Student: What is the target?

Tutor: Protein STRICTOSIDINE SYNTHASE-LIKE 2 (SSL2) from Arabidopsis thaliana.

Student: Its sequence is: EGPKHGGESMLTVQIPDFRLIPTTGALGPESFVFDFFGDGPYTGLSDGRIVKWLANESRWIDFAVTTSAREGCEGPHEHQRTEHVCGRPLGLAFDKSTGDLYIADAYMGLLKVGPTGGVATQVLPRELNEALRFTNSLDINPRTGVVYFTDSSSVYQRRNYIGAMMSGDKTGRLMKYDNTKQVTTLLSNLAFVNGVALSQNGDYLLVVETAMCRILRYWLNETSVKSQSHDNYEIFAEGLPGFPDNIKRSPRGGFWVGLNTKHSKLTKFAMSNAWLGRAALGLPVDWMKVHSVWARYNGNGMAVRLSEDSGVILEVFEGKNENKWISISEVEEKDGTLWVGSVNTPFAGMYKI

The starting nanobody is: QVQLVETGGGLVQPGGSLRLSCTASGFTFDDYAMNWVRQAPGKGLEWLSGISGNSGSISYADSVKGRFTISRDNAKNTLYLQMNSLQPDDTAVYFCAKESYYDFWSGYLDYWGQGTQVTVSS

A model of the two together, with the target as the first chain:
């Protein structure tokens, strides 16, 4: 074989014609999953709905809601002001054995709904579910049914996520829920923990720390051997060119990571000096509004596909000019198509490779 | 080429029983989880049951639990569905389907049989 030339040949950028698929009545198709019939994708929206794409009819249909009280949730208004009442589904995963859709709802905790949809119900006992303040992402082992999920902060809810980013908060947790009906904390002290993805063979998890711009690898099957290390993890990737959000396995190998905002020298400096963030939070400034305005005019979202062996970037996906994305939360790859998510757009992206 | 062929469908009275078979070829049968899915007239697909390659993990949809039993014979490359206490609502085309080996995350069924008709009526 010719010599591997990773630096030049590993980075391919194409500026494609995205198809933009409106999400009528709501924003933020942040995460996507397909059911095991290959249908979908399903995605959660800013009004607490989960919708399913009907490819043969080119439209979304309502599939589920994460709360039963729907007054004031749908239709035009500032959805970020109602998310804590209406729900905000962020992460989705199907359990193959039951057909149930599991949902990480930022405010309502870990939920599930049957394969025919409807109103989602709590998976965990009430007290445990109410302790989740910012449920973000999950993945399910298809052989065992074990659910792995993240709580981004025990201090800051999603509506105050700037605090989780700027304060130096490290209250994020990676947890599992299994057939013993027990919740086990696998990692704690995580800085704005976000996406989680199971490896193809089920032997490790990749876990995103958004505020640290890195991804950890947590080994699942090494704890039975005598190890006094309480840290059964390693750094998988660091120094990413933006703030990572969700992570999804690619059928071509490796993992797609959405980077919702590219780094600048200013953001790198701010990350090295957490006291600046804490000081800024003390000012009488609505930092959520500042960020939303800034992101509208300055954000170029991107996604990267990382090698599962080494964590190096194999592929870069980003929009330019007329298809510019403000942010990218996730790339879900299926059958030669990339579904592109965002936390704040009224559409999903679709790109054929 | 992957091929799945269902047999054993037919007409049965309410309360009756049928056993469906699915013969597989073109892949290493033992390596893959197998599933039964049905489609009633005018309705969408409904997953019924799945079984792992070594039969160590078995699951059922609530609608058929206690009435249907999935099994496989890896020596004969054959998947089975024993259906008892059949009711008119069980009238459907029944499909055998193979799970994708690589797709833990999306978990979809990549190859299907042509289906066998089951009709429950008096």
């Amino acid at each position: 074989e010719g010599p591997k030339h990773g630096g030049e040949s590993m980075l391919t950028v194409q500026i494609p014609d995205f198809r933009l698929i409106p999400t009528t009545g709501a924003l933020g198709p942040e995460s996507f999953v397909f059911d095991f019939f290959g249908d979908g994708p399903y995605t959660g929206l800013s009004d607490g709905r989960i919708v399913k794409w009907l490819a043969n009819e080119s439209r979304w249909i309502d599939f589920a809601v994460t709360t039963s009280a729907r007054e004031g949730c749908e239709g035009p208004h500032e959805h970020q002001r109602t998310e804590h009442v209406c729900g905000r589904p962020l992460g989705l995963a199907f359990d193959k054995s039951t057909g149930d859709l599991y949902i990480a709802d930022a405010y309502m905790g870990l939920l599930k709904v049957g394969p025919t949809g409807g109103v989602a119900t709590q998976v965990l006992p009430r007290e445990l579910n109410e302790a989740l303040r910012f449920t973000n992402s999950l993945d399910i082992n298809p052989r065992t049914g074990v659910v792995y999920f993240t709580d981004s902060s025990s201090v800051y809810q999603r509506r105050n996520y700037i605090g989780a980013m700027m304060s130096g908060d490290k209250t994020g947790r990676l947890m599992k829920y299994d057939n013993t009906k027990q919740v086990t904390t696998l990692l704690s002290n995580l800085a704005f923990v976000n996406g989680v993805a199971l490896s193809q063979n089920g032997d490790y998890l990749l876990v995103v720390e958004t505020a640290m711009c890195r991804i950890l690898r947590y080994w699942l099957n090494e704890t039975s051997v005598k190890s006094q290390s309480h840290d059964n993890y390693e750094i998988f990737a660091e120094g990413l060119p933006g703030f990572p959000d969700n992570i999804k396995r690619s059928p071509r190998g490796g993992f797609w990571v959405g980077l919702n905002t590219k780094h600048s020298k200013l953001t790198k400096f701010a990350m090295s000096n957490a006291w600046l963030g804490r000081a800024a939070l003390g000012l009488p400034v609505d930092w959520m509004k500042v960020h939303s305005v800034w992101a509208r005019y300055n954000g170029n979202g991107m996604a990267v596909r990382l090698s599962e062996d080494s964590g190096v970037i194999l592929e870069v996906f980003e929009g330019k000019n007329e298809n510019k994305w403000i942010s990218i939360s996730e790339v879900e790859e299926k059958d030669g198509t990339l579904w592109v998510g965002s936390v704040n757009t009224p559409f999903a992206g679709m790109y054929k490779i | 080429q992957v091929q799945l062929v269902e047999t054993g469908g037919g007409l049965v009275q309410p309360g009756g029983s049928l056993r469906l078979s699915c013969t597989a070829s073109g892949f290493t049968f033992d390596d893959y989880a197998m599933n039964w899915v049905r489609q009633a007239p005018g309705k969408g697909l409904e997953w019924l049951s799945g079984i792992s390659g070594n039969s160590g993990s078995i699951s059922y949809a609530d609608s058929v639990k206690g009435r249907f039993t999935i099994s496989r014979d890896n020596a004969k490359n054959t998947l089975y569905l024993q259906m008892n206490s059949l009711q008119p609502d069980d009238t459907a085309v029944y499909f055998c389907a193979k799970e994708s080996y690589y797709d833990f995350w999306s978990g979809y069924l990549d190859y299907w049989g042509q289906g066998t008709q089951v009709t429950v009526s008096s």

Which site are we discussing?

Tutor: A surface of loops and strands including SSL2's Phe36, Lys96, Arg143, Gln200 and Arg249. Numbering is sequential along each chain, with no antibody scheme. Every structure and every verdict on binding here is computed, not measured.

Student: The start has no reliable pose, so its contacts are unknown. Is the framework swap Q117L neutral for binding?

Tutor: Yes, it is predicted to fare just as poorly, still without a dependable pose.

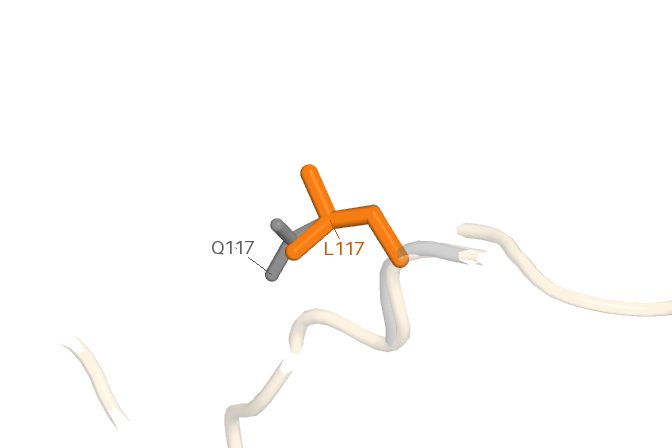
Q117L, with the old side chain gray and the new orange; target residues, blue in close-ups, are too distant to appear. The close-ups each come from a single predicted structure, whose polar contacts are dashed; the text follows the consensus of the predictions, so the two can differ.

Student: Should I expect G50A in CDR2 with E99D in CDR3 to boost binding?

Tutor: No, expect no change. Adding a methyl group and shortening an acid leave the pose unresolved.

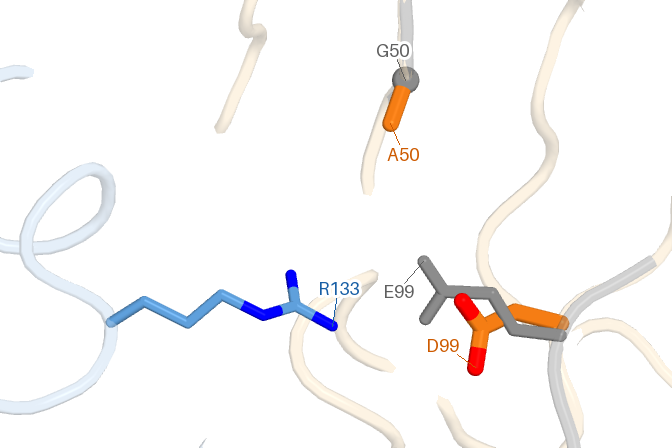
G50A and E99D, with target Arg133.

Student: Is E99D with S106T, both in CDR3, favourable or unfavourable?

Tutor: Neither; this conservative pair looks neutral in the predictions.

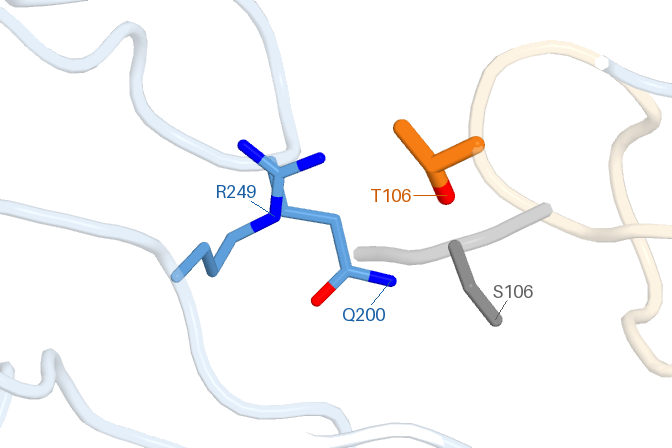
S106T, with target Gln200 and Arg249.

Student: Rate F104V, in CDR3, as positive, negative or null for affinity.

Tutor: Null, by prediction. Trading the ring for a small branched group settles nothing.

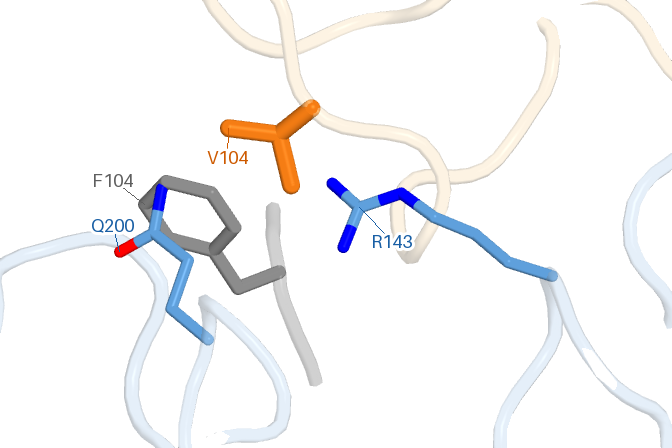
F104V, with target Arg143 and Gln200.

Student: Is E99D with Y102S, which removes another CDR3 ring, likely to strengthen binding?

Tutor: No, it is modelled as neutral. The start remains the running best.

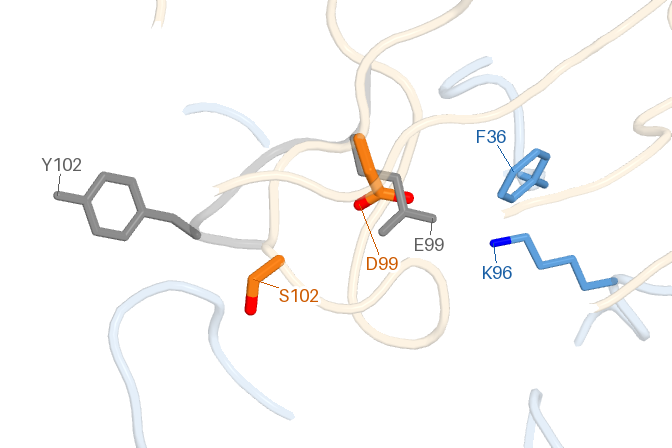
Y102S and E99D, with target Phe36 and Lys96.

Student: How would you describe the impact of W105Y, a smaller aromatic in CDR3?

Tutor: Positive, the predictions say, and this variant becomes the running best. Its pose stays uncertain, so contacts cannot explain the gain.

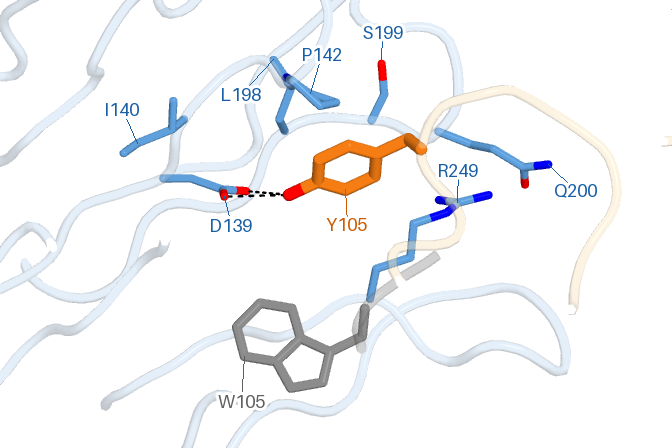
W105Y, with target residues including Ile140, Pro142, Leu198 and Arg249.

Student: On that background, is framework Q1E with N54S in CDR2 a neutral change?

Tutor: No, it is predicted to be detrimental, with no trustworthy pose to show why. Both swaps are dropped.

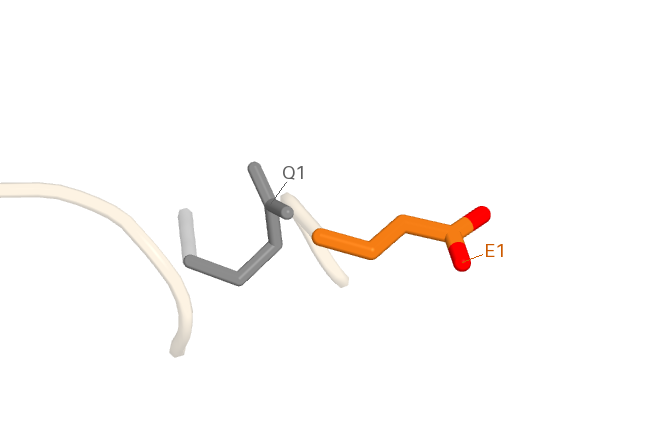
Q1E, with no target residue near enough to draw.

Student: Should I expect a boost from E99D, Y105W and L109M together in CDR3?

Tutor: No, expect a decline. The pose is again unclear. Undoing the helpful swap at 105 is a plausible cause, though the three are not separated. Tyr105 stays.

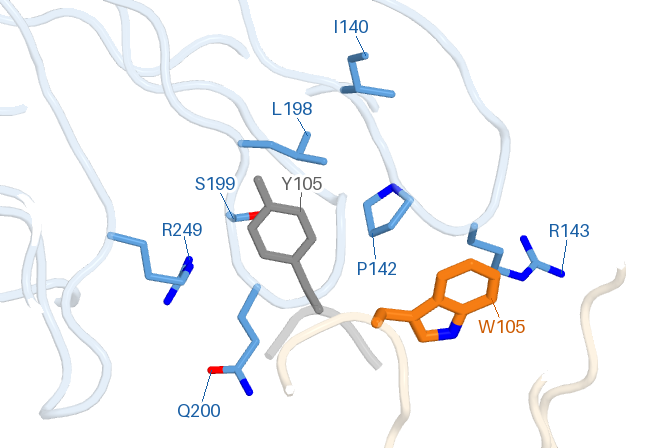
Y105W, with target residues including Pro142, Arg143 and Gln200.

Student: Is the CDR3 trio D103H, F104E and Y105M favourable or unfavourable?

Tutor: Unfavourable, as computed, so it is discarded. Two rings go and a negative charge moves, but without a credible pose I cannot assign blame.

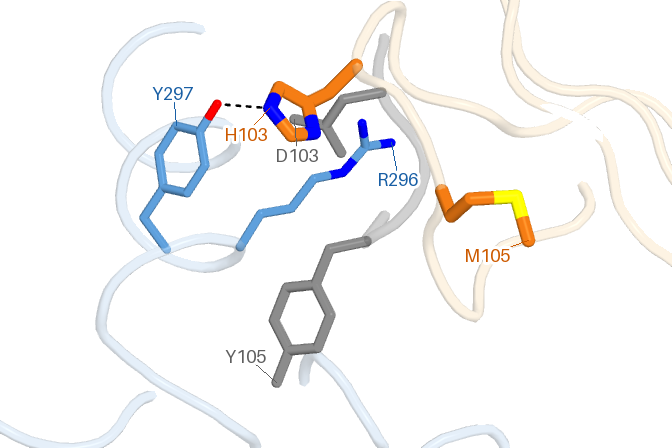
Y105M and D103H, with target Arg296 and Tyr297.

Student: Rate S57D in CDR2 with framework A61P. Neither old residue has known contacts.

Tutor: Slightly positive for predicted affinity, and both join the running best. There is now a pose to read: the binder's Asp57 forms a salt bridge with target Arg143, while its Pro61 grazes target Ser97. Pairing opposite charges may help anchor CDR2, although neither swap is tested alone.

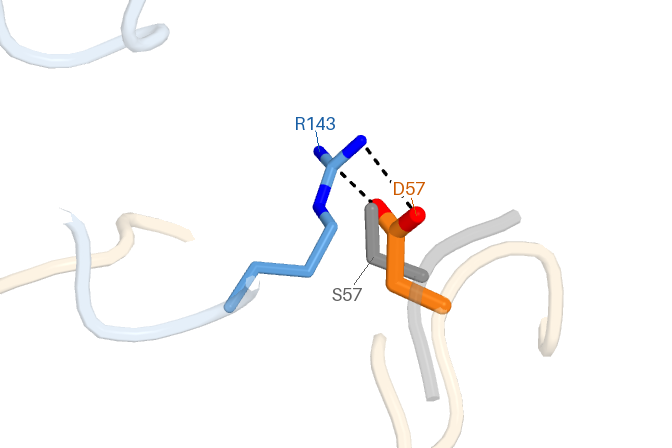
S57D, with target Arg143.

Student: In CDR3, Phe104 brushes target Gln200 and Asn201. The binder's Leu109 rests on target Phe36 and Phe37, with a backbone-to-backbone hydrogen bond to Phe36. Is F104T with L109M likely to strengthen binding?

Tutor: Yes, that is the prediction, and both carry forward. Thr104 lies against target Arg143, and Met109 keeps the leucine's contacts. Elsewhere, binder Asn35 gains a hydrogen bond to target Lys96, while binder Pro61 and Tyr108 settle against target Ser97 and Phe34 respectively. Binder Asn35, Trp47 and Glu99 lose their packing with target Phe36. The interface seems to reseat itself, and either swap could be responsible.

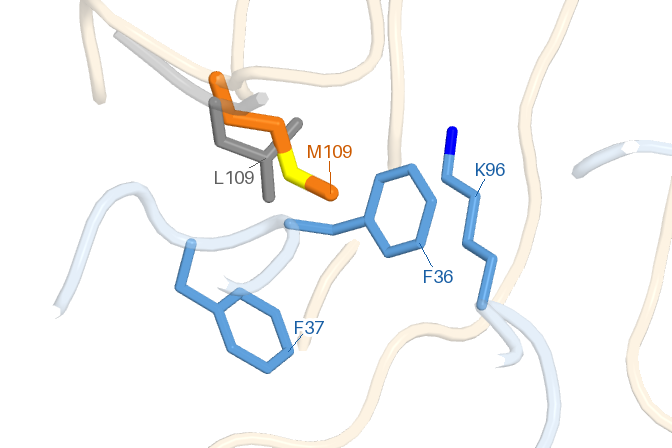
L109M, with target Phe36, Phe37 and Lys96.

Student: The binder's Tyr102 only skims target Gln200, and its Ser106 hardly reaches target Arg249. How would you describe the impact of Y102S with S106W?

Tutor: Positive in the predictions, giving a new running best. Ser102 makes no lasting contact. Trp106 nestles against target Ile140, Pro142, Leu198, Gln200 and Arg249, and hydrogen bonds to the backbone of Ser199 and Gln200. Binder Tyr108 leaves target Phe34 for Gly38 and a hydrogen bond to Asp335, while binder Asp103 and Tyr105 lose packing with target Gln200 and Asn141 respectively. An indole plausibly suits this patch, offering a broad nonpolar face and a hydrogen bond donor, but the gain belongs to the pair.

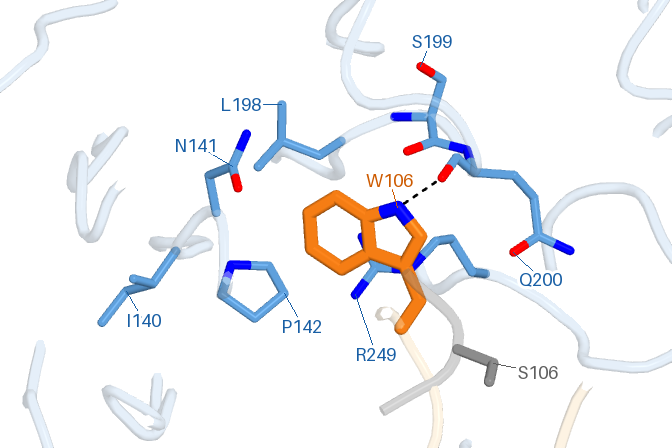
S106W, with target residues including Ile140, Pro142, Leu198, Gln200 and Arg249.

Student: With binder Trp106 occupying that patch, is W106E neutral for binding?

Tutor: No, it is modelled as detrimental, so Trp106 stays. Glu106 makes a salt bridge and a backbone hydrogen bond with target Arg249, but loses the ring's packing and sits near the like charge of target Asp139. Binder Ser102, Thr104 and Tyr105 gain hydrogen bonds to target Gln200, Arg249 and Arg143 respectively. Apparently these polar contacts cannot repay the lost nonpolar cover and possible repulsion.

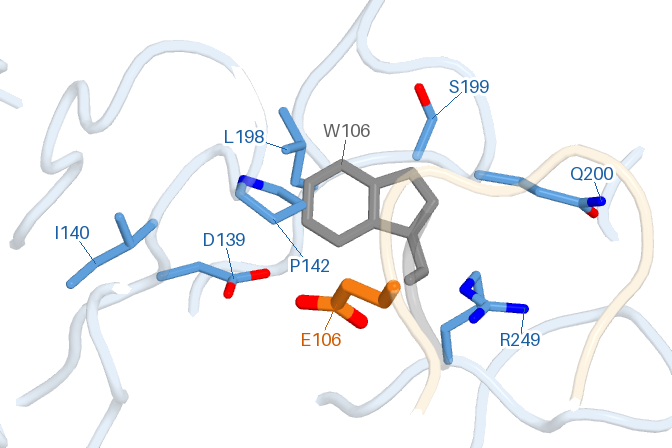
W106E, with target residues including Asp139, Leu198 and Arg249.

Student: Neither Asp31 in CDR1 nor Ser59 in CDR2 touches the target consistently. Should I expect D31S with S59T to boost binding?

Tutor: Yes, a boost is expected, and both are kept. Ser31 still has no stable contact, and Thr59 just brushes target Arg143, so the contacts do not explain the improvement.

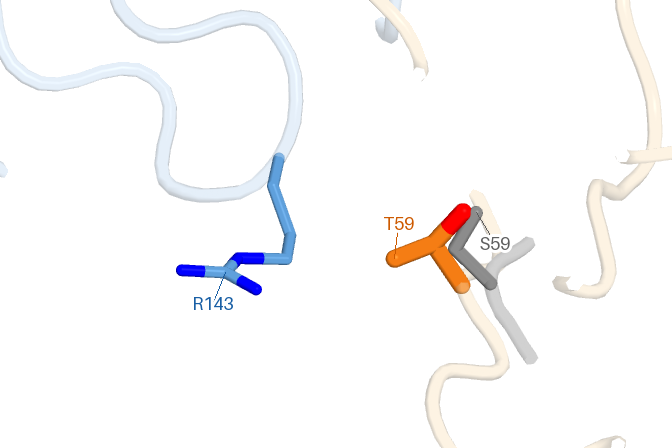
S59T, with target Arg143.

Student: In this running best, the binder's Ser102 lightly touches target Gln200. Is S102H favourable or unfavourable?

Tutor: Unfavourable, by prediction, so Ser102 remains. His102 finds no steady partner. Binder Asp103 regains target Gln200, and binder Tyr105 packs against and hydrogen bonds to target Asn141. However, binder Trp106 loses its hydrogen bond to the target's Gln200 backbone, and binder Tyr108 its packing with target Asp335. Histidine may shift the loop at those residues' expense.

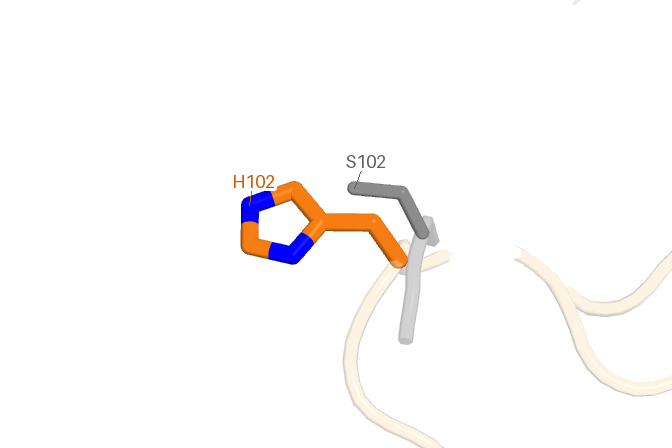
S102H, with no target residue near enough to draw.

Student: Which design is best overall?

Tutor: The one carrying D31S, S57D, S59T, A61P, Y102S, F104T, W105Y, S106W and L109M. It is predicted to be far better than the start, with moderate confidence in its interface. Its sequence is: QVQLVETGGGLVQPGGSLRLSCTASGFTFDSYAMNWVRQAPGKGLEWLSGISGNSGDITYPDSVKGRFTISRDNAKNTLYLQMNSLQPDDTAVYFCAKESYSDTYWGYMDYWGQGTQVTVSS

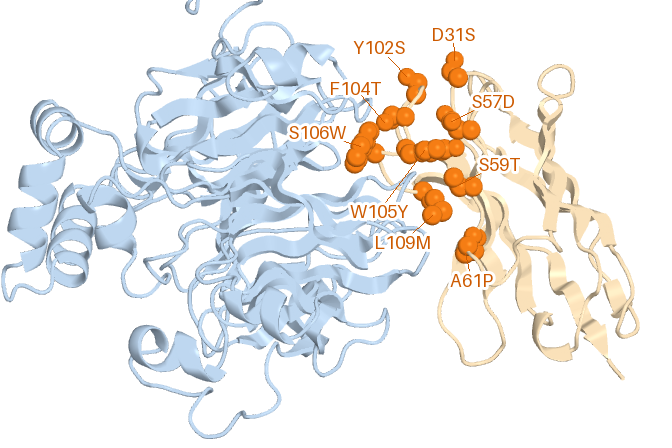
The final complex, with the target pale blue, the binder pale orange and side chains that differ from the start as orange spheres.

Student: What does this target want from a binder?

Tutor: The predictions favour covering two nonpolar patches. One, around target Ile140, Pro142 and Leu198, takes a large aromatic, the binder's Trp106. The other, target Phe36 and Phe37, takes the binder's Tyr108 and Met109, with framework Val37, Leu45, Trp47 and Trp112 also gathering around Phe37.

Polar partners accompany them: binder Asn35 and Glu99 meet target Lys96, and the binder's acidic Asp57 pairs with target Arg143, against which binder Tyr105 also rests.

On the binder, the predictions favour tyrosine over tryptophan at 105 and serine over histidine at 102. Ser31, Asp57, Thr59, Pro61, Thr104 and Met109 are supported only as members of pairs. They argue against replacing the ring at 106 with glutamate, even though that offers a salt bridge.